Q: What is the starting design, and how does it sit on its target?

A: It is a 79-residue helical minibinder against a PaaI family thioesterase from Actinomycetota. Every structure and binding outcome here is a prediction, with no experimental measurement behind it.

Q: The target sequence is: MPLARNNQIAGVEANPDRVVTIADWRAEYCGSGGVLHGGYLMAMADGTGATLAFINLPSGATTTTIESKTNFFRPVTEGSVTATATLLHKGRSTMVVQTDITNGAGGLVSRTLQTQAVRSPDPSTALPTDPSRTGQTEPTSTAPTTTATATATATQRTTS

The binder starts as: SLREARNMAYFAINKLIMENMDILKGGSEEEVAEVYSKLQVMKSFIEKGPGSKPRELGAMVEKMSGEELYEYVLELAAQ

Co-folded model of the target and the binder:
Amino acid sequence: MPLARNNQIAGVEANPDRVVTIADWRAEYCGSGGVLHGGYLMAMADGTGATLAFINLPSGATTTTIESKTNFFRPVTEGSVTATATLLHKGRSTMVVQTDITNGAGGLVSRTLQTQAVRSPDPSTALPTDPSRTGQTEPTSTAPTTTATATATATQRTTS
Amino acid sequence: SLREARNMAYFAINKLIMENMDILKGGSEEEVAEVYSKLQVMKSFIEKGPGSKPRELGAMVEKMSGEELYEYVLELAAQ
Repeated sequence: MPLARNNQIAGVEANPDRVVTIADWRAEYCGSGGVLHGGYLMAMADGTGATLAFINLPSGATTTTIESKTNFFRPVTEGSVTATATLLHKGRSTMVVQTDITNGAGGLVSRTLQTQAVRSPDPSTALPTDPSRTGQTEPTSTAPTTTATATATATQRTTS
Repeated sequence: SLREARNMAYFAINKLIMENMDILKGGSEEEVAEVYSKLQVMKSFIEKGPGSKPRELGAMVEKMSGEELYEYVLELAAQ
């Protein structure tokens, strides 16, 4: 939705180890009683966590959410909130991202856990994207690889 | 520093993801693949080391949409 693009969330830090974003309390993002809406907090956590997951994907891979759960611990009625996404687990086929939202005093506002499936690219379309590493780095089996010779006219392809 | 510039440039990825969350969560396979293609181009540009222009990209992050930042990456990469 366009709301996420205009939601006044700013970046603080982004790298393969963590992604940190910050947002100010604003009345337009509140539900009743001047409290930041849980949907706003969930959207903030989702975007912050998705960014971390994407940064950590192998070249050409995609991801889908298997499970996402948010617990809310404290209301936010003023000040800023900070979302911090980190990896609890990074495996070949799954990642688990934890995104904590904290208030200005460092109190935990919410915690989101997302289990992400990693869908490996078709070997014919996988390209190295790591400038510091161009060789094979993972002992990944390609046994279920289709025999289709994907066309090589595009830099990236999605096939099943 | 270059590390700080890359940190700022990674937020271009965040912006494009946020702008396309509806597609990423519920779009067609083709729509999702198109978004991932753009994200991969941006990631490769950011991570390429000294030849990339992460400072130029990072400086524009607050001024451009995620889609505009993607187009800017294409422009910078052509230099």

Which residues meet?

A: On binder helix 1, Y10 and F11 lie against the target's G11–N15 stretch. The binder's I13, N14, I17, M18 and M21 follow the target helix from D46 to F54, and its K25 forms a salt bridge with target D46. On binder helix 2, Y36, L39, Q40 and K43 gather around target F54.

Q: Binder I17 rests on target A50 and T51. Is I17D tolerated without loss of affinity?

A: No, predicted affinity falls sharply. The aspartate hydrogen-bonds to target T51, but that probably cannot repay the cost of burying a charge and losing hydrophobic packing.

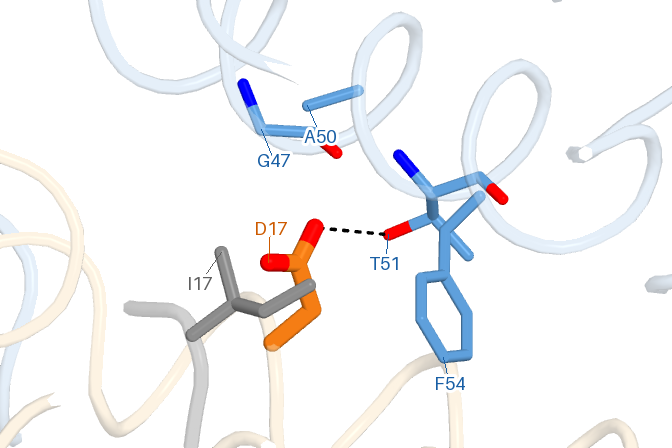
I17D beside target G47, A50, T51 and F54, with the old side chain gray, the new one orange and target residues blue. Here and below, any dashes link polar atoms that lie close in one sampled model; the text goes by what most predictions agree on, which may be fewer bonds.

Q: N7, in binder helix 1, grazes target E13, A14 and N15. How does N7W rate as a modification?

A: Harmful, the prediction says. Tryptophan only brushes target E13 and A14, so its bulk seems to shift the binder without adding useful packing.

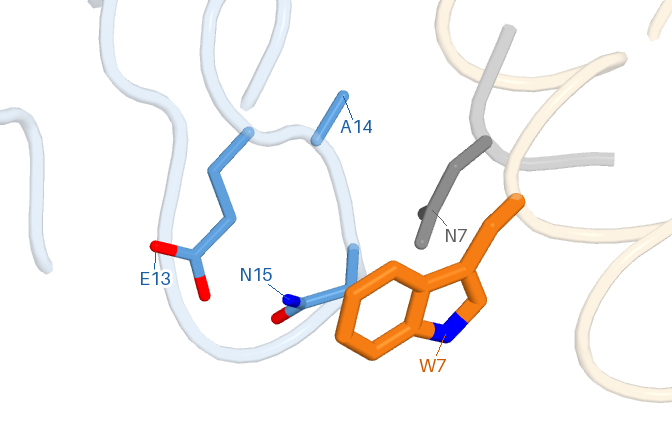
N7W near target E13, A14 and N15.

Q: Binder F11 covers target G11 through A14, while E62 in helix 3 has no stable contact. Is the F11L, E62P mutant predicted to be the better binder?

A: Yes, predicted better, and it becomes the reference on which further substitutions are made. Leucine covers the same stretch, and proline stays off the target. Binder Y10 gains target P16, M21 gains target G47, and K43 bonds to the target F54 backbone. A smaller residue at 11 may let the helix settle, though either substitution could be responsible.

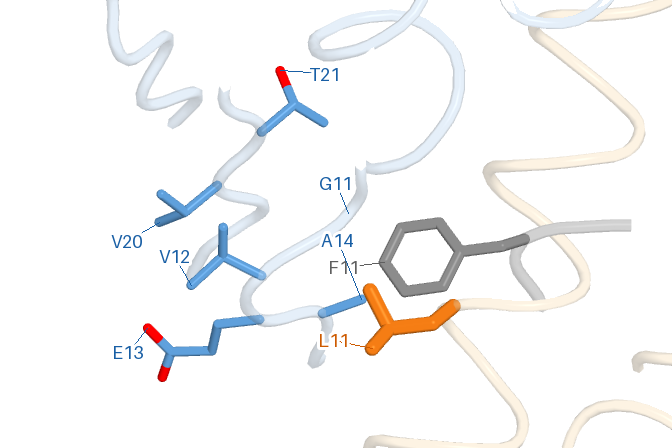
F11L beside target G11, V12, E13 and A14.

Q: Binder K25 pairs with target D46, Q40 now skims target F54, S59 and G60, and K43 bonds to the target backbone at F54, I55 and L57. Does combining K25Y, Q40L and K43H help, hurt or do neither?

A: It hurts predicted binding. Tyrosine trades the salt bridge for a hydrogen bond, leucine just grazes the target's tail, and histidine touches target F54 but makes none of lysine's backbone bonds. Losing those bonds is a plausible cause, though it is not isolated.

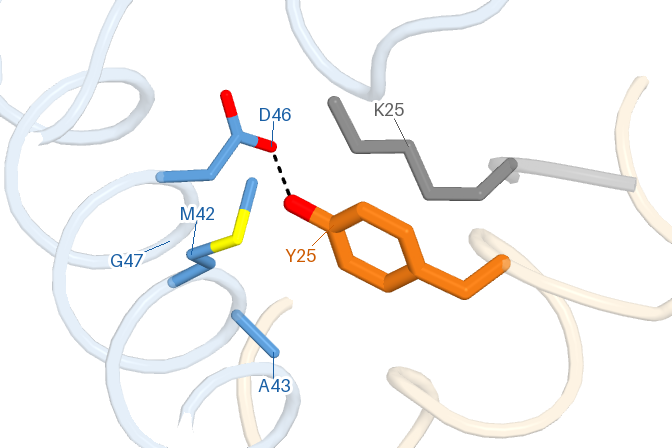
K25Y near target M42, A43, D46 and G47, with the old binder overlaid on the new pose.

Q: Binder I13 leans on target F54. Hypothetically, would I13S make binding worse or better?

A: Far worse, as modelled. Serine still reaches the ring, but binder K43 loses its packing against target I55. A small polar group is probably poor cover for an aromatic surface.

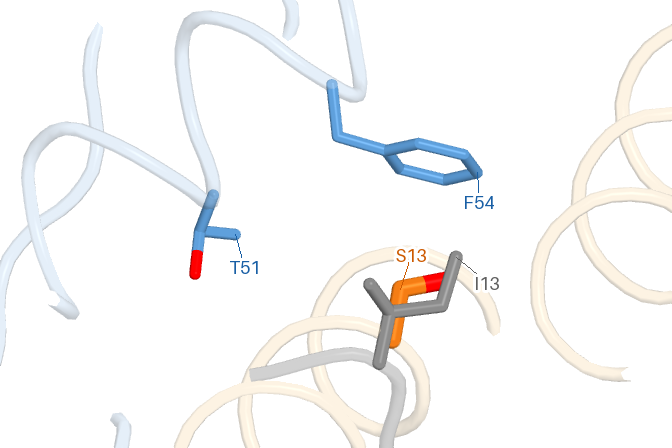
I13S beside target T51 and F54.

Q: E19, in binder helix 1, lightly touches target A4 and R5. Is E19A tolerated?

A: Yes, with predicted affinity about unchanged, so the reference stays. Alanine still brushes target R5, suggesting that the charge contributes little.

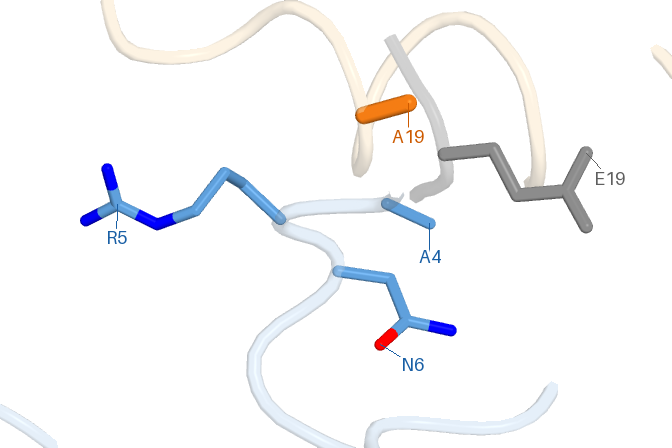
E19A near target A4, R5 and N6.

Q: A33, in binder helix 2, has no lasting target contact. How does A33L rate?

A: Most likely neutral for predicted binding, and it is not kept. Leucine finds no steady partner either, which may explain why.

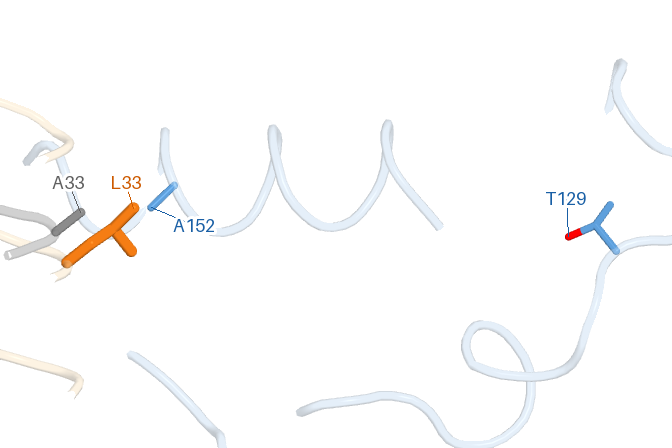
A33L with target T129 and A152.

Q: Is a mutant with I13V, K25H and Q40H predicted to bind better? The old residues respectively touch target F54, pair with D46, and skim F54, S59 and G60.

A: Yes, predicted better, and all three join the reference. Valine keeps target F54, while binder H25 has no steady contact. Binder H40 settles against target F54, S59 and G60 and hydrogen-bonds to the backbone of G60 and A61. That hold on the loop may outweigh the lost salt bridge, but the three effects cannot be separated.

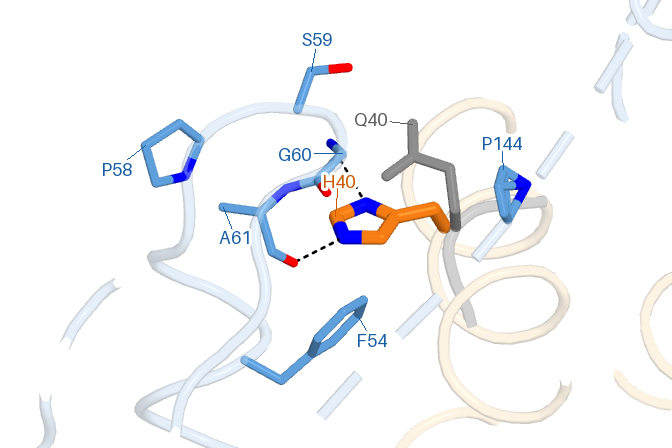
Q40H beside target F54 and P58–A61, with the old binder overlaid on the new pose.

Q: S37, in binder helix 2, makes no stable target contact. Does S37W help, hurt or do neither?

A: It hurts, by prediction. Tryptophan also stays clear of the target, and although the pose moves, the contacts do not explain the decline.

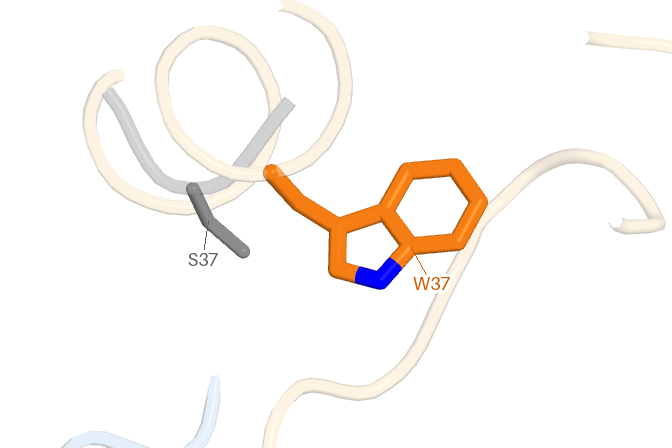
S37W, with the old binder overlaid on the new pose and no target residue close enough to draw.

Q: In binder helix 1, R6 grazes target A14 and L11 covers target G11 through A14. Would R6V with L11F make binding worse or better?

A: Worse, as computed. Valine has no steady contact, phenylalanine covers the same stretch, and binder M18 loses target I9. This fits a preference for leucine at 11, though R6V may share the blame.

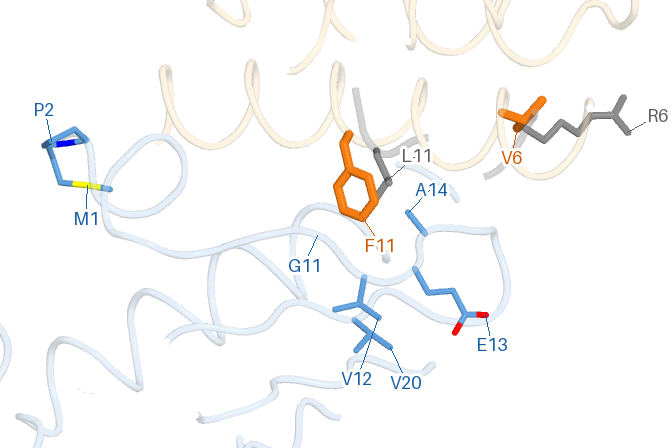
L11F and R6V with target G11, V12, E13 and A14.

Q: Binder N14 hydrogen-bonds to target T51, while L16 in helix 1 and S44 in helix 2 lack stable contacts. Are N14L, L16F and S44D tolerated together?

A: Yes, predicted affinity is about the same, and the reference stands. Leucine lies against target V19, T21 and T51, phenylalanine stays away, and aspartate brushes target S59. Binder I17 loses target A50. New hydrophobic packing may offset these lost interactions.

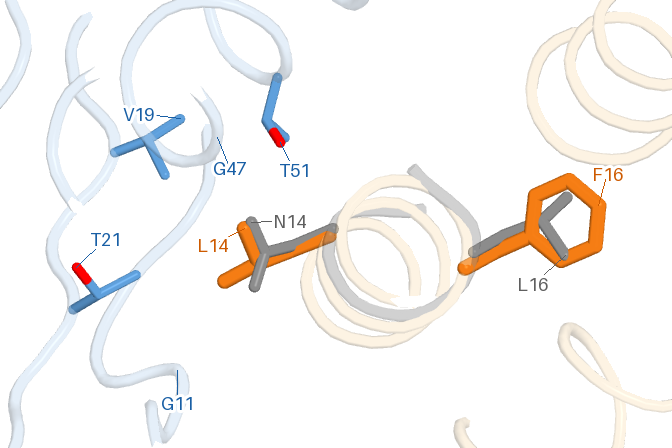
N14L and L16F with target V19, T21, G47 and T51.

Q: Binder L11 covers target G11 through A14, H40 holds the target's S59–A61 loop, and terminal Q79 has no steady partner. Is the L11M, H40F, Q79L mutant predicted to be better?

A: No, predicted worse. Methionine retains only target V12 and E13, and the terminal leucine remains unengaged. Phenylalanine meets target F54, G60 and A61 but cannot form histidine's hydrogen bonds. Either interface loss could matter.

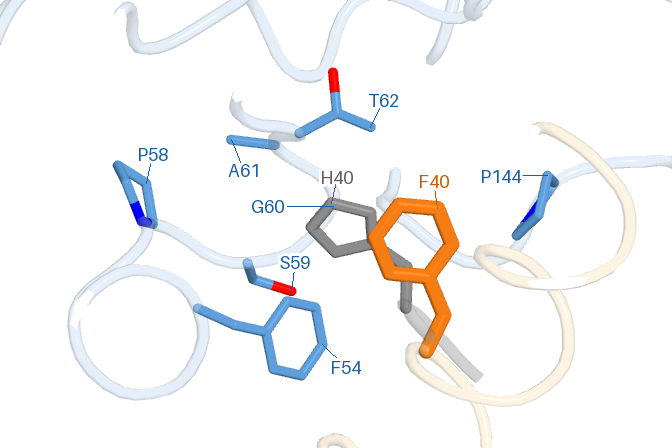
H40F beside target F54 and P58–T62.

Q: Neither V41 in binder helix 2 nor Q79 engages the target. Does V41L with Q79N help, hurt or do neither?

A: It hurts predicted binding badly. Neither new residue engages the target, so the contacts give no explanation. The binder's own packing might be disturbed.

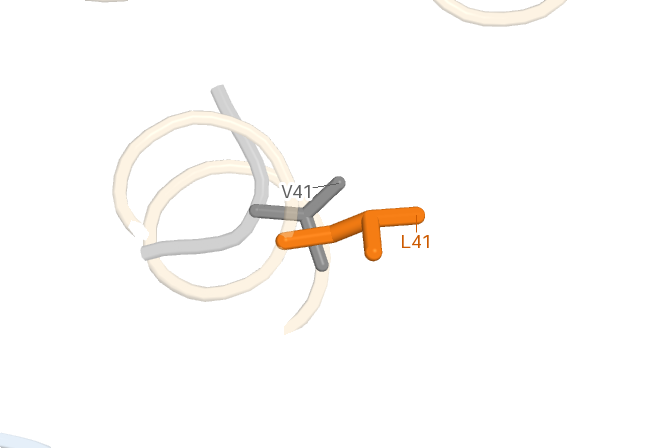
V41L, with the old binder overlaid on the new pose and no target residue close enough to draw.

Q: L76, in binder helix 4, lies outside the interface. Is L76F tolerated?

A: Yes, with expected affinity essentially unchanged, probably because phenylalanine also lies outside it. It is not carried forward.

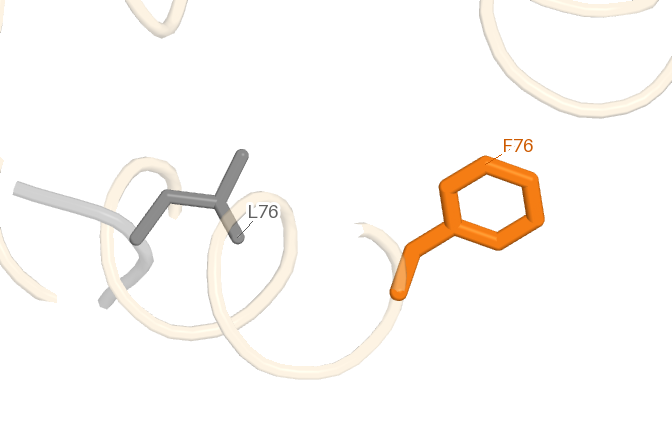
L76F, with the old binder overlaid on the new pose and no target residue near enough to show.

Q: M8, in binder helix 1, has no persistent target contact. How does M8L rate?

A: Beneficial, by prediction, and it enters the reference. Leucine has no persistent contact either, so the cause is unclear. It might stabilize the helix or adjust how it sits.

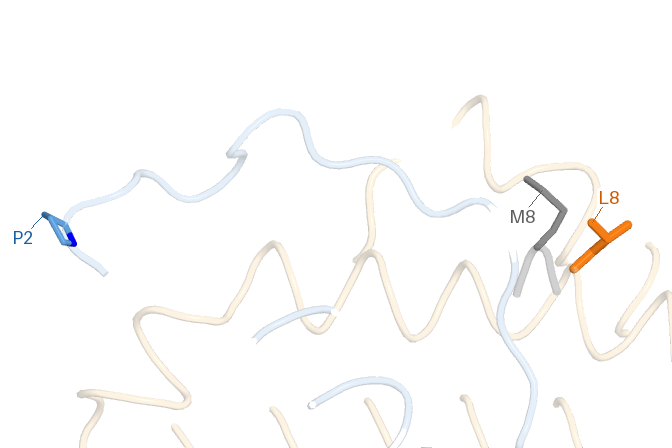
M8L near target P2.

Q: D22 in binder helix 1 grazes target L3, and A77 in helix 4 has no stable contact. Would D22Y with A77I make binding worse or better?

A: Far worse, as predicted. Tyrosine rests on target P2, and isoleucine stays off the target. Binder N7, Y10 and L11 lose target N15, P16 and G11, respectively. The ring may displace helix 1, or A77I may strain the fold.

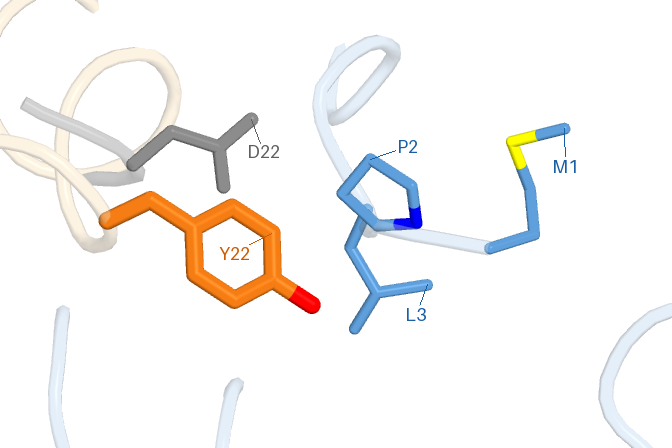
D22Y near target M1, P2 and L3.

Q: Which design is best overall?

A: The one carrying M8L, F11L, I13V, K25H, Q40H and E62P. It is predicted to be far better than the start, with a confidently modelled interface.

Its sequence is: SLREARNLAYLAVNKLIMENMDILHGGSEEEVAEVYSKLHVMKSFIEKGPGSKPRELGAMVPKMSGEELYEYVLELAAQ

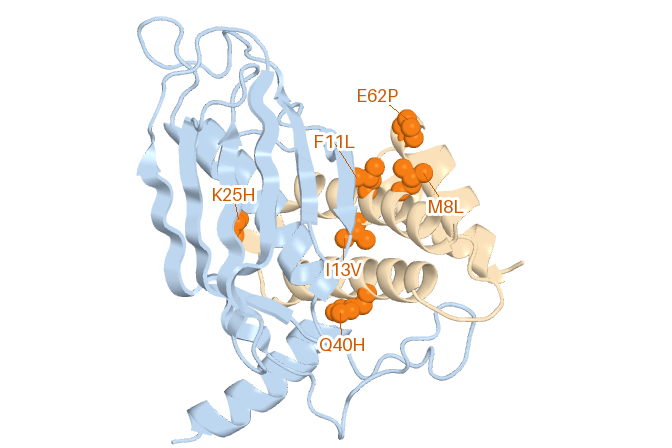
The final complex, with the target pale blue, the binder pale orange and side chains that differ from the start as orange spheres.

Q: What does this target want from a binder?

A: The predictions favor nonpolar cover for target A50, T51 and especially F54, which binder V13, I17, Y36, L39, H40 and K43 surround. They also favor side chains that bond to the adjoining backbone: binder H40 to target G60 and A61, K43 to target I55 and L57, and Y36 to target T63. Binder Y10 and L11 cover the target's G11–P16 stretch, and H25 hydrogen-bonds to target D46 in the final model. Binder position 14 seems to accept polar or hydrophobic contact. The preferences at 11, 14, 25, 40 and 43 all rest on combined substitutions.

The predictions argue against aspartate at binder position 17, serine at 13, and giving up the hydrogen bonds at 40 and 43. Mutants that add bulk at the rim or outside the interface are generally neutral or worse.